Designing an antibody against a BPSL0067 family protein

A lysine on one of the target's strands draws three heavy-chain side chains around it: a tyrosine, a phenylalanine and an aspartate. It belongs to a BPSL0067 family protein from Snodgrassella alvi, and our binder is an antibody Fv. Every structure and binding outcome here is a computational prediction, and none comes from an assay.

The target sequence: MPYIADLKTVEKIVAENDNLIASNLKKNGTWVGESRECVAVVKHFTKVGQTTNWKKGARVKENTRIQPGTAIATFNSNGKYYGHAAIYVSQTAIAITVYDQWNDTPLHTRQIKFKGHGYPANDGDQFYVIE

The starting Fv: VH: DVQLQESGPSLVKPSQTLSLTCSVTGDSIAGKIWSWIRKFPGNRLEYMGYVFDKDDTYYNPSLKSRISITRDTSKNQYYLDLNSVTTEDTATYYCANIELDYWGQGTLVTVSA VL: DIVLTQSPATLSVTPGNSVSLSCRASQSVDAYLHWYQQKSHESPRLLIKFASTLASGIPSRFSGSGSGTDFTLSINSVETEDFGMYFCQQYRGDLLTFGGGTKLEIK

Co-folded model of the target and the binder:
């Protein structure tokens, strides 16, 4: 079963932080959860639990049935969480729109291109629904 | 709410470079994909390309040798440069997000001697 | 390039009647197709996203259907503010392309 956040609460924080980032004031933003790590977002806003228990669900790419607010993540070849986690917002043929955070950037709106380069966090092809 | 506003010259001479600025408010341009589109006389729309990151751009193949799309996240602006323009580049130019659901109001650029 | 062919080029309608506008793609775009309205001196306005999803703030008299290569925009009970240009736009390919447009005008 997918885990879905209440987007109203997420969006208020994101809107303020997006404006701070646009003004070169990202250090003044708000990180959510128990750490500044990406997984803290989905743990804070949903009931996903510990990453060791996360299961690889449906692929995000071309999946129009994913509800906005759904927790998504990247997984390794063994089907275990590895890489990045985010809150799904929407997608186009080019990119996924998410809300995510990491150590140097607070919770914000980001687009993750399909056929991306480098880390899994930057490749939309590698994202799946957390179940 | 996200708002986009084009700015730049309304008249450019043939062989010169057409340079436009899109100013974005209500959202950060960092980590997102931003587009330029133009509309020719006669209502034909053409997607020109996008910028995502410093070196992550896409250009319409018909424009590839002449177009550059860049950004400045400190100003929350992104830019269009179209080199070696001719009268056939006369159009209304729009900036927009990648979803093409937020558009600027458009700016008419005339290329004329 | 994926070519989008819109028909008819011009559609005359009496307000209150319903119309359908056609968009055909030269190859499958799955459901990656948007519909836009553009009135004189305005920016394009997104009506339908992903072939059939009504965009925020758009009246329910607008609807979209189709997938693959054949798409339809329907306007139920056309109102006077609906007259103007309508464009389809695909985003399946690397290059985003637009149809040539249908002009909706008063009969």
């Amino acid at each position: 079963m997918p885990y879905i956040a209440d987007l109203k609460t997420v969006e208020k924080i994101v809107a303020e932080n997006d404006n701070l980032i646009a003004s070169n004031l990202k250090k003044n933003g708000t990180w959510v959860g128990e750490s500044r790590e990406c997984v803290a977002v989905v743990k804070h806003f949903t009931k996903v639990g510990q990453t060791t228990n996360w299961k690889k669900g449906a692929r995000v790419k071309e999946n129009t049935r994913i509800q906005p607010g759904t927790a998504i993540a990247t997984f390794n070849s063994n089907g275990k969480y590895y890489g990045h986690a985010a809150i799904y917002v929407s997608q186009t043929a080019i990119a996924i729109t998410v809300y995510d955070q990491w150590n140097d950037t607070p919770l914000h709106t980001r687009q993750i291109k399909f056929k991306g380069h480098g880390y899994p966090a930057n490749d939309g092809d590698q994202f799946y629904v957390i179940e | 709410d996200v708002q986009l506003q084009e700015s730049g010259p309304s008249l450019v001479k043939p062989s010169q470079t057409l340079s436009l600025t899109c100013s974005v408010t209500g959202d950060s341009i960092a980590g997102k994909i931003w587009s330029w589109i133009r509309k020719f006389p006669g209502n034909r729309l053409e997607y020109m390309g996008y910028v995502f990151d410093k070196d992550d751009t896409y250009y319409n193949p018909s424009l590839k040798s002449r177009i550059s799309i860049t950004r400045d996240t400190s100003k929350n602006q992104y830019y269009l440069d179209l080199n070696s323009v001719t009268t056939e580049d006369t159009a209304t130019y729009y900036c927009a997000n990648i979803e093409l659901d937020y558009w600027g109001q458009g700016t008419l650029v005339t290329v004329s001697a | 390039d994926i070519v989008l062919t819109q028909s008819p080029a011009t559609l005359s309608v009496t307000p209150g009647n319903s119309v359908s506008l056609s968009c055909r793609a030269s190859q499958s775009v799955d459901a990656y197709l948007h519909w836009y309205q553009q009135k004189s001196h305005e920016s394009p306005r997104l009506l339908i996203k992903f072939a059939s999803t009504l965009a925020s703030g758009i009246p329910s008299r607008f609807s979209g259907s189709g997938s693959g290569t054949d798409f339809t925009l329907s306007i139920n009970s056309v109102e006077t503010e609906d007259f103007g240009m309508y464009f389809c736009q695909q985003y399946r390919g690397d290059l985003l392309t637009f149809g040539g447009g249908t002009k909706l005008e008063i009969k």

Numbering runs sequentially along each chain. Antibody residues are labelled heavy or light, and unlabelled ones are the target's. The heavy chain meets that lysine, Lys113, along with Gln111, Thr97 and Ile94, while the light chain faces Glu62, Thr64, Thr92 and Ala93. Each design mutates the best so far, which we call the template.

1. The binder is altered by heavy Y50D, in CDR-H2, and its predicted grip loosens sharply. Heavy Tyr50 hydrogen-bonds to Lys113 in the template, but the variant has no reliable binding position. A negative charge sounds ideal beside lysine, yet aspartate probably lacks the reach and bulk of the tyrosine.

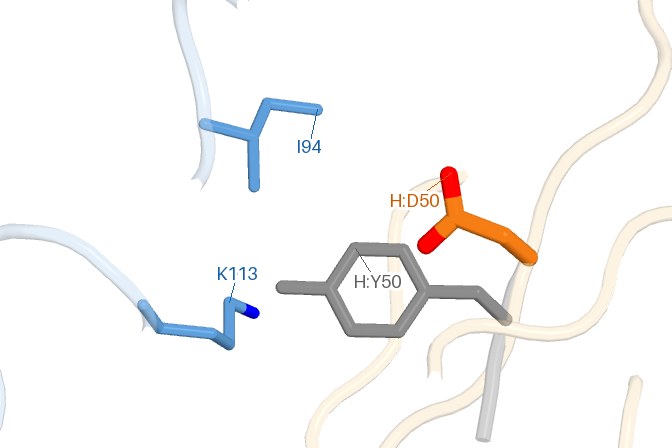
Heavy Y50D near Ile94 and Lys113, with the old side chain in gray, the new one in orange and target residues in blue. Here and below, any dashes link polar atoms that lie close in one sampled model; the discussion ignores those that don't recur across predictions.

2. As far as predicted binding goes, heavy D27G/light R92M is detrimental. Glycine in CDR-H1 removes a like charge near Asp18, but methionine in CDR-L3 gives up the salt bridge to Glu62. Heavy Lys32 also loses its hydrogen bond to the Thr109 backbone and its packing on Gln111. These losses may outweigh any relief from repulsion.

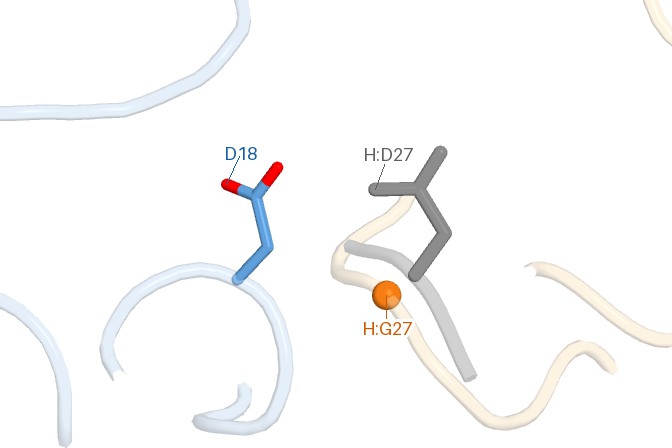
Heavy D27G beside Asp18.

3. After heavy G26N, the predicted affinity is about the same. This CDR-H1 position only grazes Asn19, whether it holds glycine or asparagine, so the added amide seems to find no useful partner. The template stays.

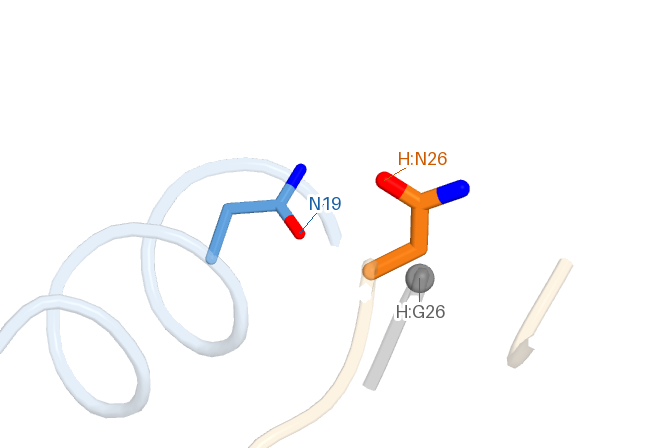
Heavy G26N beside Asn19.

4. In the light Y91K variant, the modelled interaction is roughly preserved. The CDR-L3 tyrosine rests against Thr92 and Ala93, which lysine merely brushes. Light Tyr32 gains packing on Thr64 and Thr92, perhaps making up the difference. We keep the tyrosine.

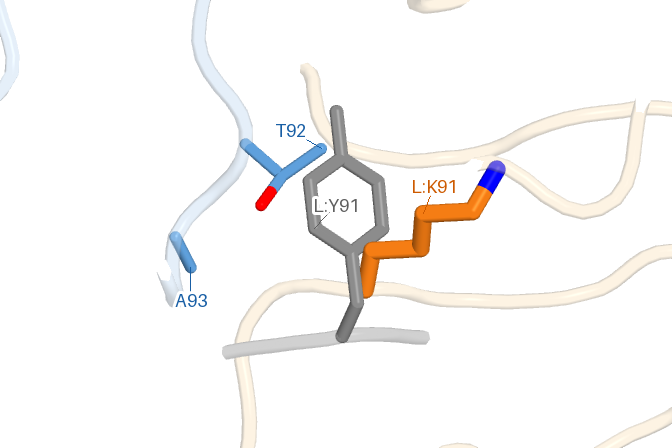
Light Y91K with Thr92 and Ala93.

5. Heavy G26L/I33V, both in CDR-H1, is predicted to be unfavorable. Heavy Ile33 lies against Lys113 and hydrogen-bonds to Gln111 through its backbone. Valine could offer the same backbone with less packing, while leucine may restrict the loop where glycine sat near Asn19. With no dependable model of the complex, neither explanation can be singled out.

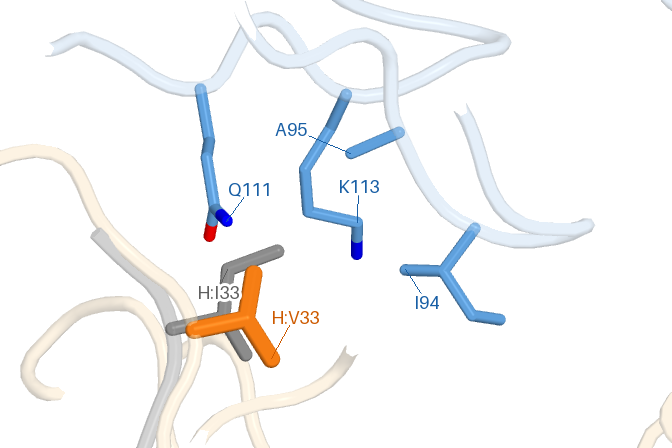
Heavy I33V with Ile94, Ala95, Gln111 and Lys113.

6. With heavy S28H/F52I/E99K, the predicted grip is far looser. In the template, heavy Ser28 (CDR-H1) touches Ile21 and Ala22, heavy Phe52 (CDR-H2) lies against Lys113, and heavy Glu99 (CDR-H3) hydrogen-bonds to Thr97 and Gln111. The variant cannot be placed with confidence. Swapping a hydrogen-bond acceptor for lysine is a plausible culprit, though the bulkier histidine and the lost aromatic ring could contribute.

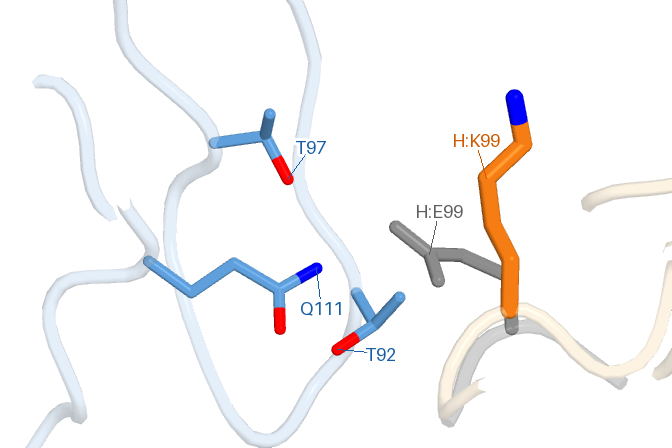
Heavy E99K overlaid on the template's pose, with Thr92, Thr97 and Gln111.

7. For computed binding, light Y32G/Y91F is detrimental. Phenylalanine keeps the CDR-L3 packing on Thr92 and Ala93, whereas glycine in CDR-L1 abandons the tyrosine's contacts with Glu62 and Ala93. The missing ring at light position 32 is the likelier cause.

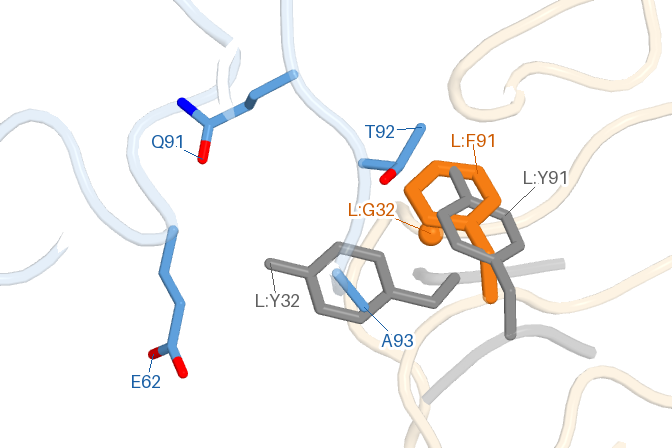
Light Y32G/Y91F with Glu62, Gln91, Thr92 and Ala93.

8. After light A31N/D94E, the predicted affinity is higher, and this design becomes the template. Alanine in CDR-L1 has no lasting contact, but asparagine hydrogen-bonds to Thr64, a natural match of amide and hydroxyl. Neither acid at light position 94, in CDR-L3, engages the target, so the new bond is the more apparent explanation. Heavy Tyr50 also gains packing on Ile94, though it does so in designs that fail to improve as well.

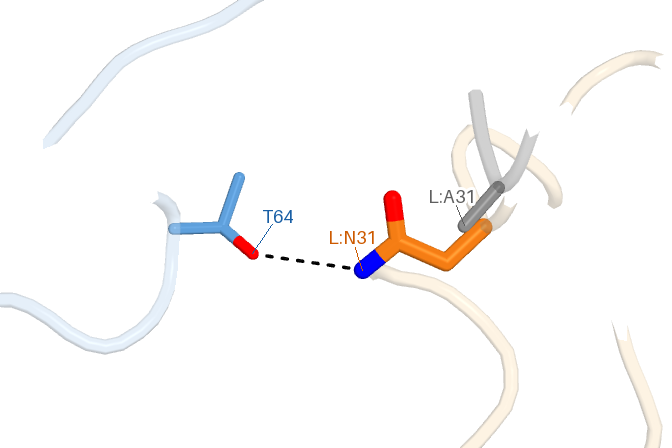
Light A31N beside Thr64.

9. In the heavy Y50L/heavy D56N/light Y32Q variant, the predicted interaction is greatly weakened, with no trustworthy pose. The CDR-H2 mutations remove the hydroxyl that bonds to Lys113 and the charge that forms a salt bridge with it. Glutamine replaces the light-chain ring resting on Thr64 and Ala93. Both chains give up something, so the blame cannot be divided.

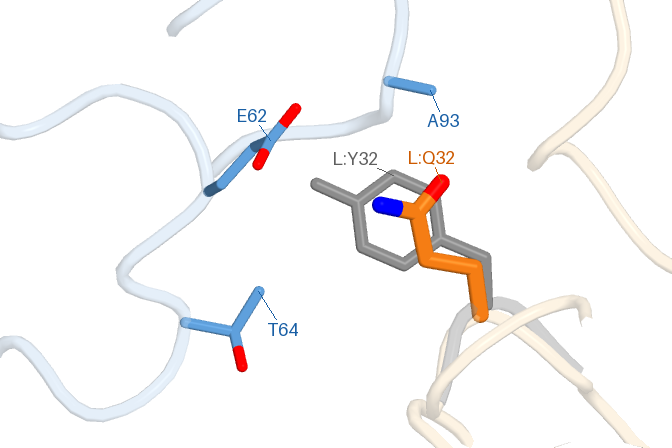
Light Y32Q overlaid on the template's pose, with Glu62, Thr64 and Ala93.

10. Heavy I98V, in CDR-H3, is computed to be unfavorable. Valine still meets Ile94, as isoleucine does, but heavy Ile33 loses its packing on Lys113. One carbon fewer apparently matters in this hydrophobic cluster, perhaps because it lets the neighbors shift.

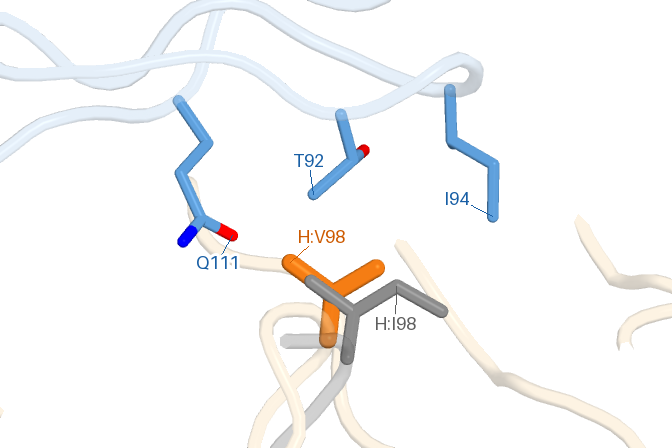
Heavy I98V with Thr92, Ile94 and Gln111.

11. The binder is altered by heavy D53S, and its predicted grip tightens, giving a new template. Neither side chain at this CDR-H2 position makes sustained contact with the target, so the effect is presumably indirect. Heavy Ile33 and light Tyr91 gain packing on Ile94, while heavy Ser28 leaves Ile21 and Ala22. The Fv may be settling more snugly around Ile94.

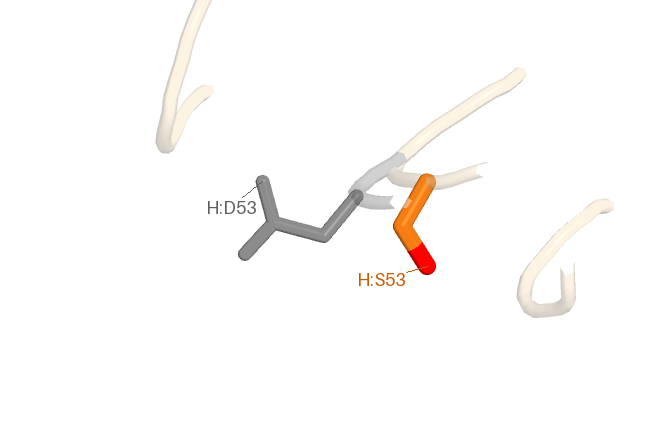
Heavy D53S, with no target residue close enough to draw.

12. As far as predicted binding goes, light D30K/A51I/S52D is beneficial, and we carry all three mutations forward. None of the original residues holds a steady contact. Now light Lys30 in CDR-L1 forms a salt bridge with Glu62, and light Asp52 in CDR-L2 forms one with Arg65, while light Ile51 stays out of the interface. Matching this target loop's charges probably explains the gain, although no mutation is tested alone.

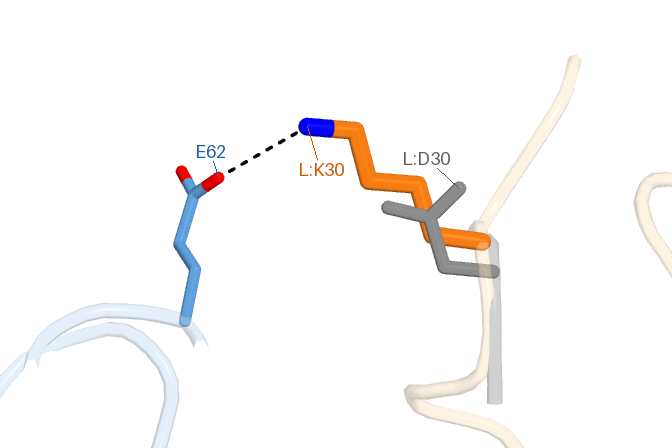
Light D30K beside Glu62.

13. After heavy G26Y/light Y32L/light F50Y, the predicted affinity is lower. Heavy Tyr26 skims Asp18 and Asn19 just as glycine does. In CDR-L2, light Tyr50 keeps the packing on Thr64 and adds a hydrogen bond to the Gln91 backbone. Light Leu32, however, hardly reaches Thr64 and Ala93, suggesting that leucine is a poor stand-in for the ring.

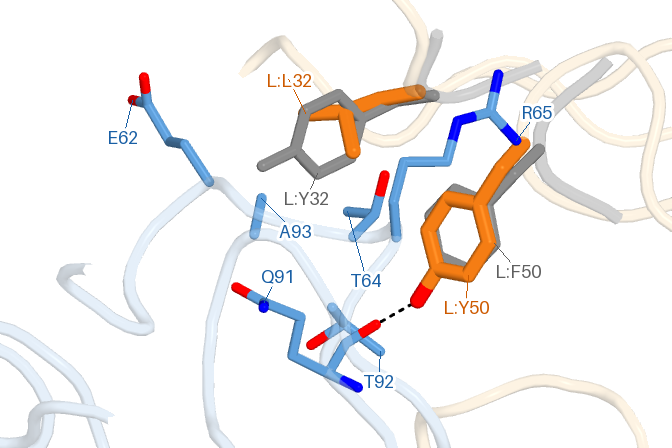
Light Y32L/F50Y with the surrounding target residues, including Thr64, Gln91 and Ala93.

14. In the heavy I33F/F52Y/I98R variant, the modelled interaction is much weakened, and no convincing pose emerges. Both heavy-chain isoleucines pack on Ile94 in the template, and heavy Ile33 and Phe52 flank Lys113. A larger ring and a charged arginine may crowd this close-fitting patch, while the effect of the added hydroxyl at heavy position 52 is unknown.

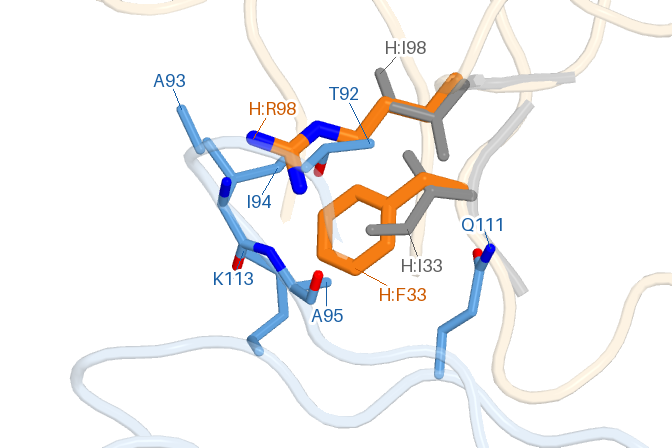
Heavy I33F/I98R overlaid on the template's pose, with target residues including Ile94, Gln111 and Lys113.

15. Light F50Y/D52E, both in CDR-L2, is predicted to be unfavorable. Tyrosine again packs on Thr64 and adds the bond to the Gln91 backbone, and glutamate retains the salt bridge with Arg65. The contacts do not explain the decline, a reminder that an extra hydrogen bond guarantees nothing.

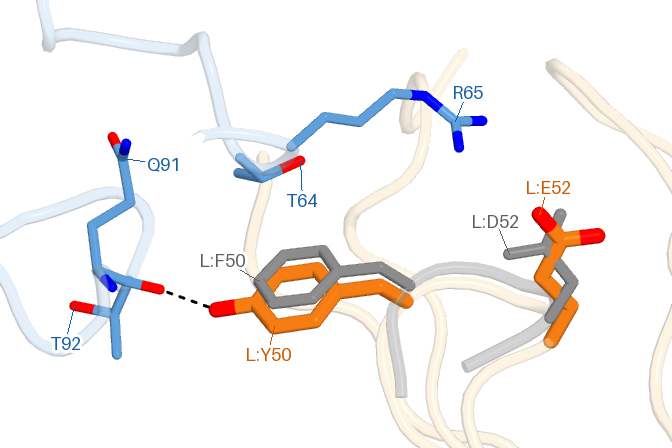
Light F50Y/D52E with Thr64, Arg65, Gln91 and Thr92.

16. With light N31F/Y32I/Y91S, the predicted grip loosens greatly. Phenylalanine trades the hydrogen bond to Thr64 for packing, isoleucine loses the tyrosine's hold on Thr64 and Ala93, and serine gives up Ile94. The salt bridge from light Asp52 to Arg65 disappears too, as does heavy Ile33's packing on Ile94, so the disturbance seems to spread across both chains.

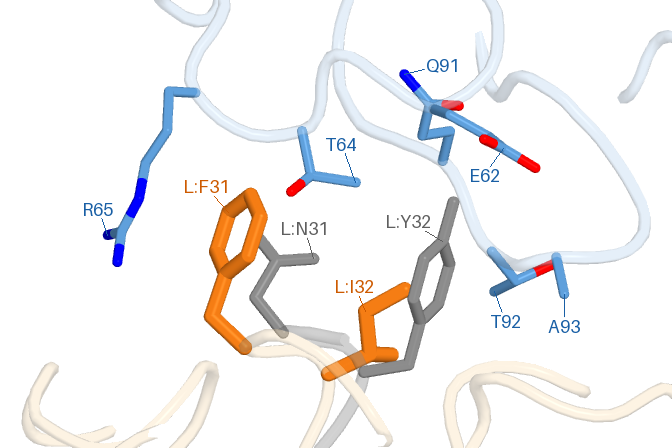
Light N31F/Y32I with the surrounding target residues, including Glu62, Thr64, Arg65 and Ala93.

The best design overall is design 12, which carries heavy D53S and light D30K/A31N/A51I/S52D/D94E. Its interface is modelled with confidence, and it is predicted to bind far better than the starting Fv.

The final Fv: VH: DVQLQESGPSLVKPSQTLSLTCSVTGDSIAGKIWSWIRKFPGNRLEYMGYVFSKDDTYYNPSLKSRISITRDTSKNQYYLDLNSVTTEDTATYYCANIELDYWGQGTLVTVSA VL: DIVLTQSPATLSVTPGNSVSLSCRASQSVKNYLHWYQQKSHESPRLLIKFIDTLASGIPSRFSGSGSGTDFTLSINSVETEDFGMYFCQQYRGELLTFGGGTKLEIK

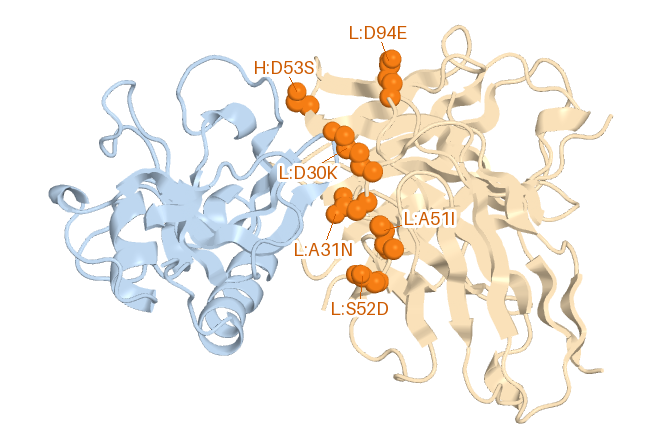
The final complex, with the target in pale blue, the binder in pale orange and the side chains that differ from the start as orange spheres.

So what does this target want? The predictions favor keeping the heavy-chain core intact: Tyr50, Phe52 and Asp56 give Lys113 a hydroxyl, an aromatic face and a negative charge, and Glu99 offers hydrogen-bond acceptors to Thr97 and Gln111. The backbone of heavy Gly31 and Ile33 also holds Gln111. Around Ile94 they favor close hydrophobic packing from heavy Ile33 and Ile98, with a small, neutral serine at heavy position 53 apparently helping from a distance.

On the light chain, the favored pattern complements the target loop: Lys30 for Glu62, Asn31 for Thr64 and Asp52 for Arg65, with the rings of Tyr32 and Phe50 resting on Thr64. Light position 91 tolerates lysine in the starting design, and heavy position 26 gains nothing from asparagine.

The clearest things to avoid are aspartate at heavy position 50 and valine at heavy position 98, each predicted to hurt on its own. Every design that replaces light Tyr32, light Phe50, heavy Ile33 or heavy Phe52 also fares worse, though always alongside other mutations. The predicted gains all come from positions that previously had no steady contact with the target.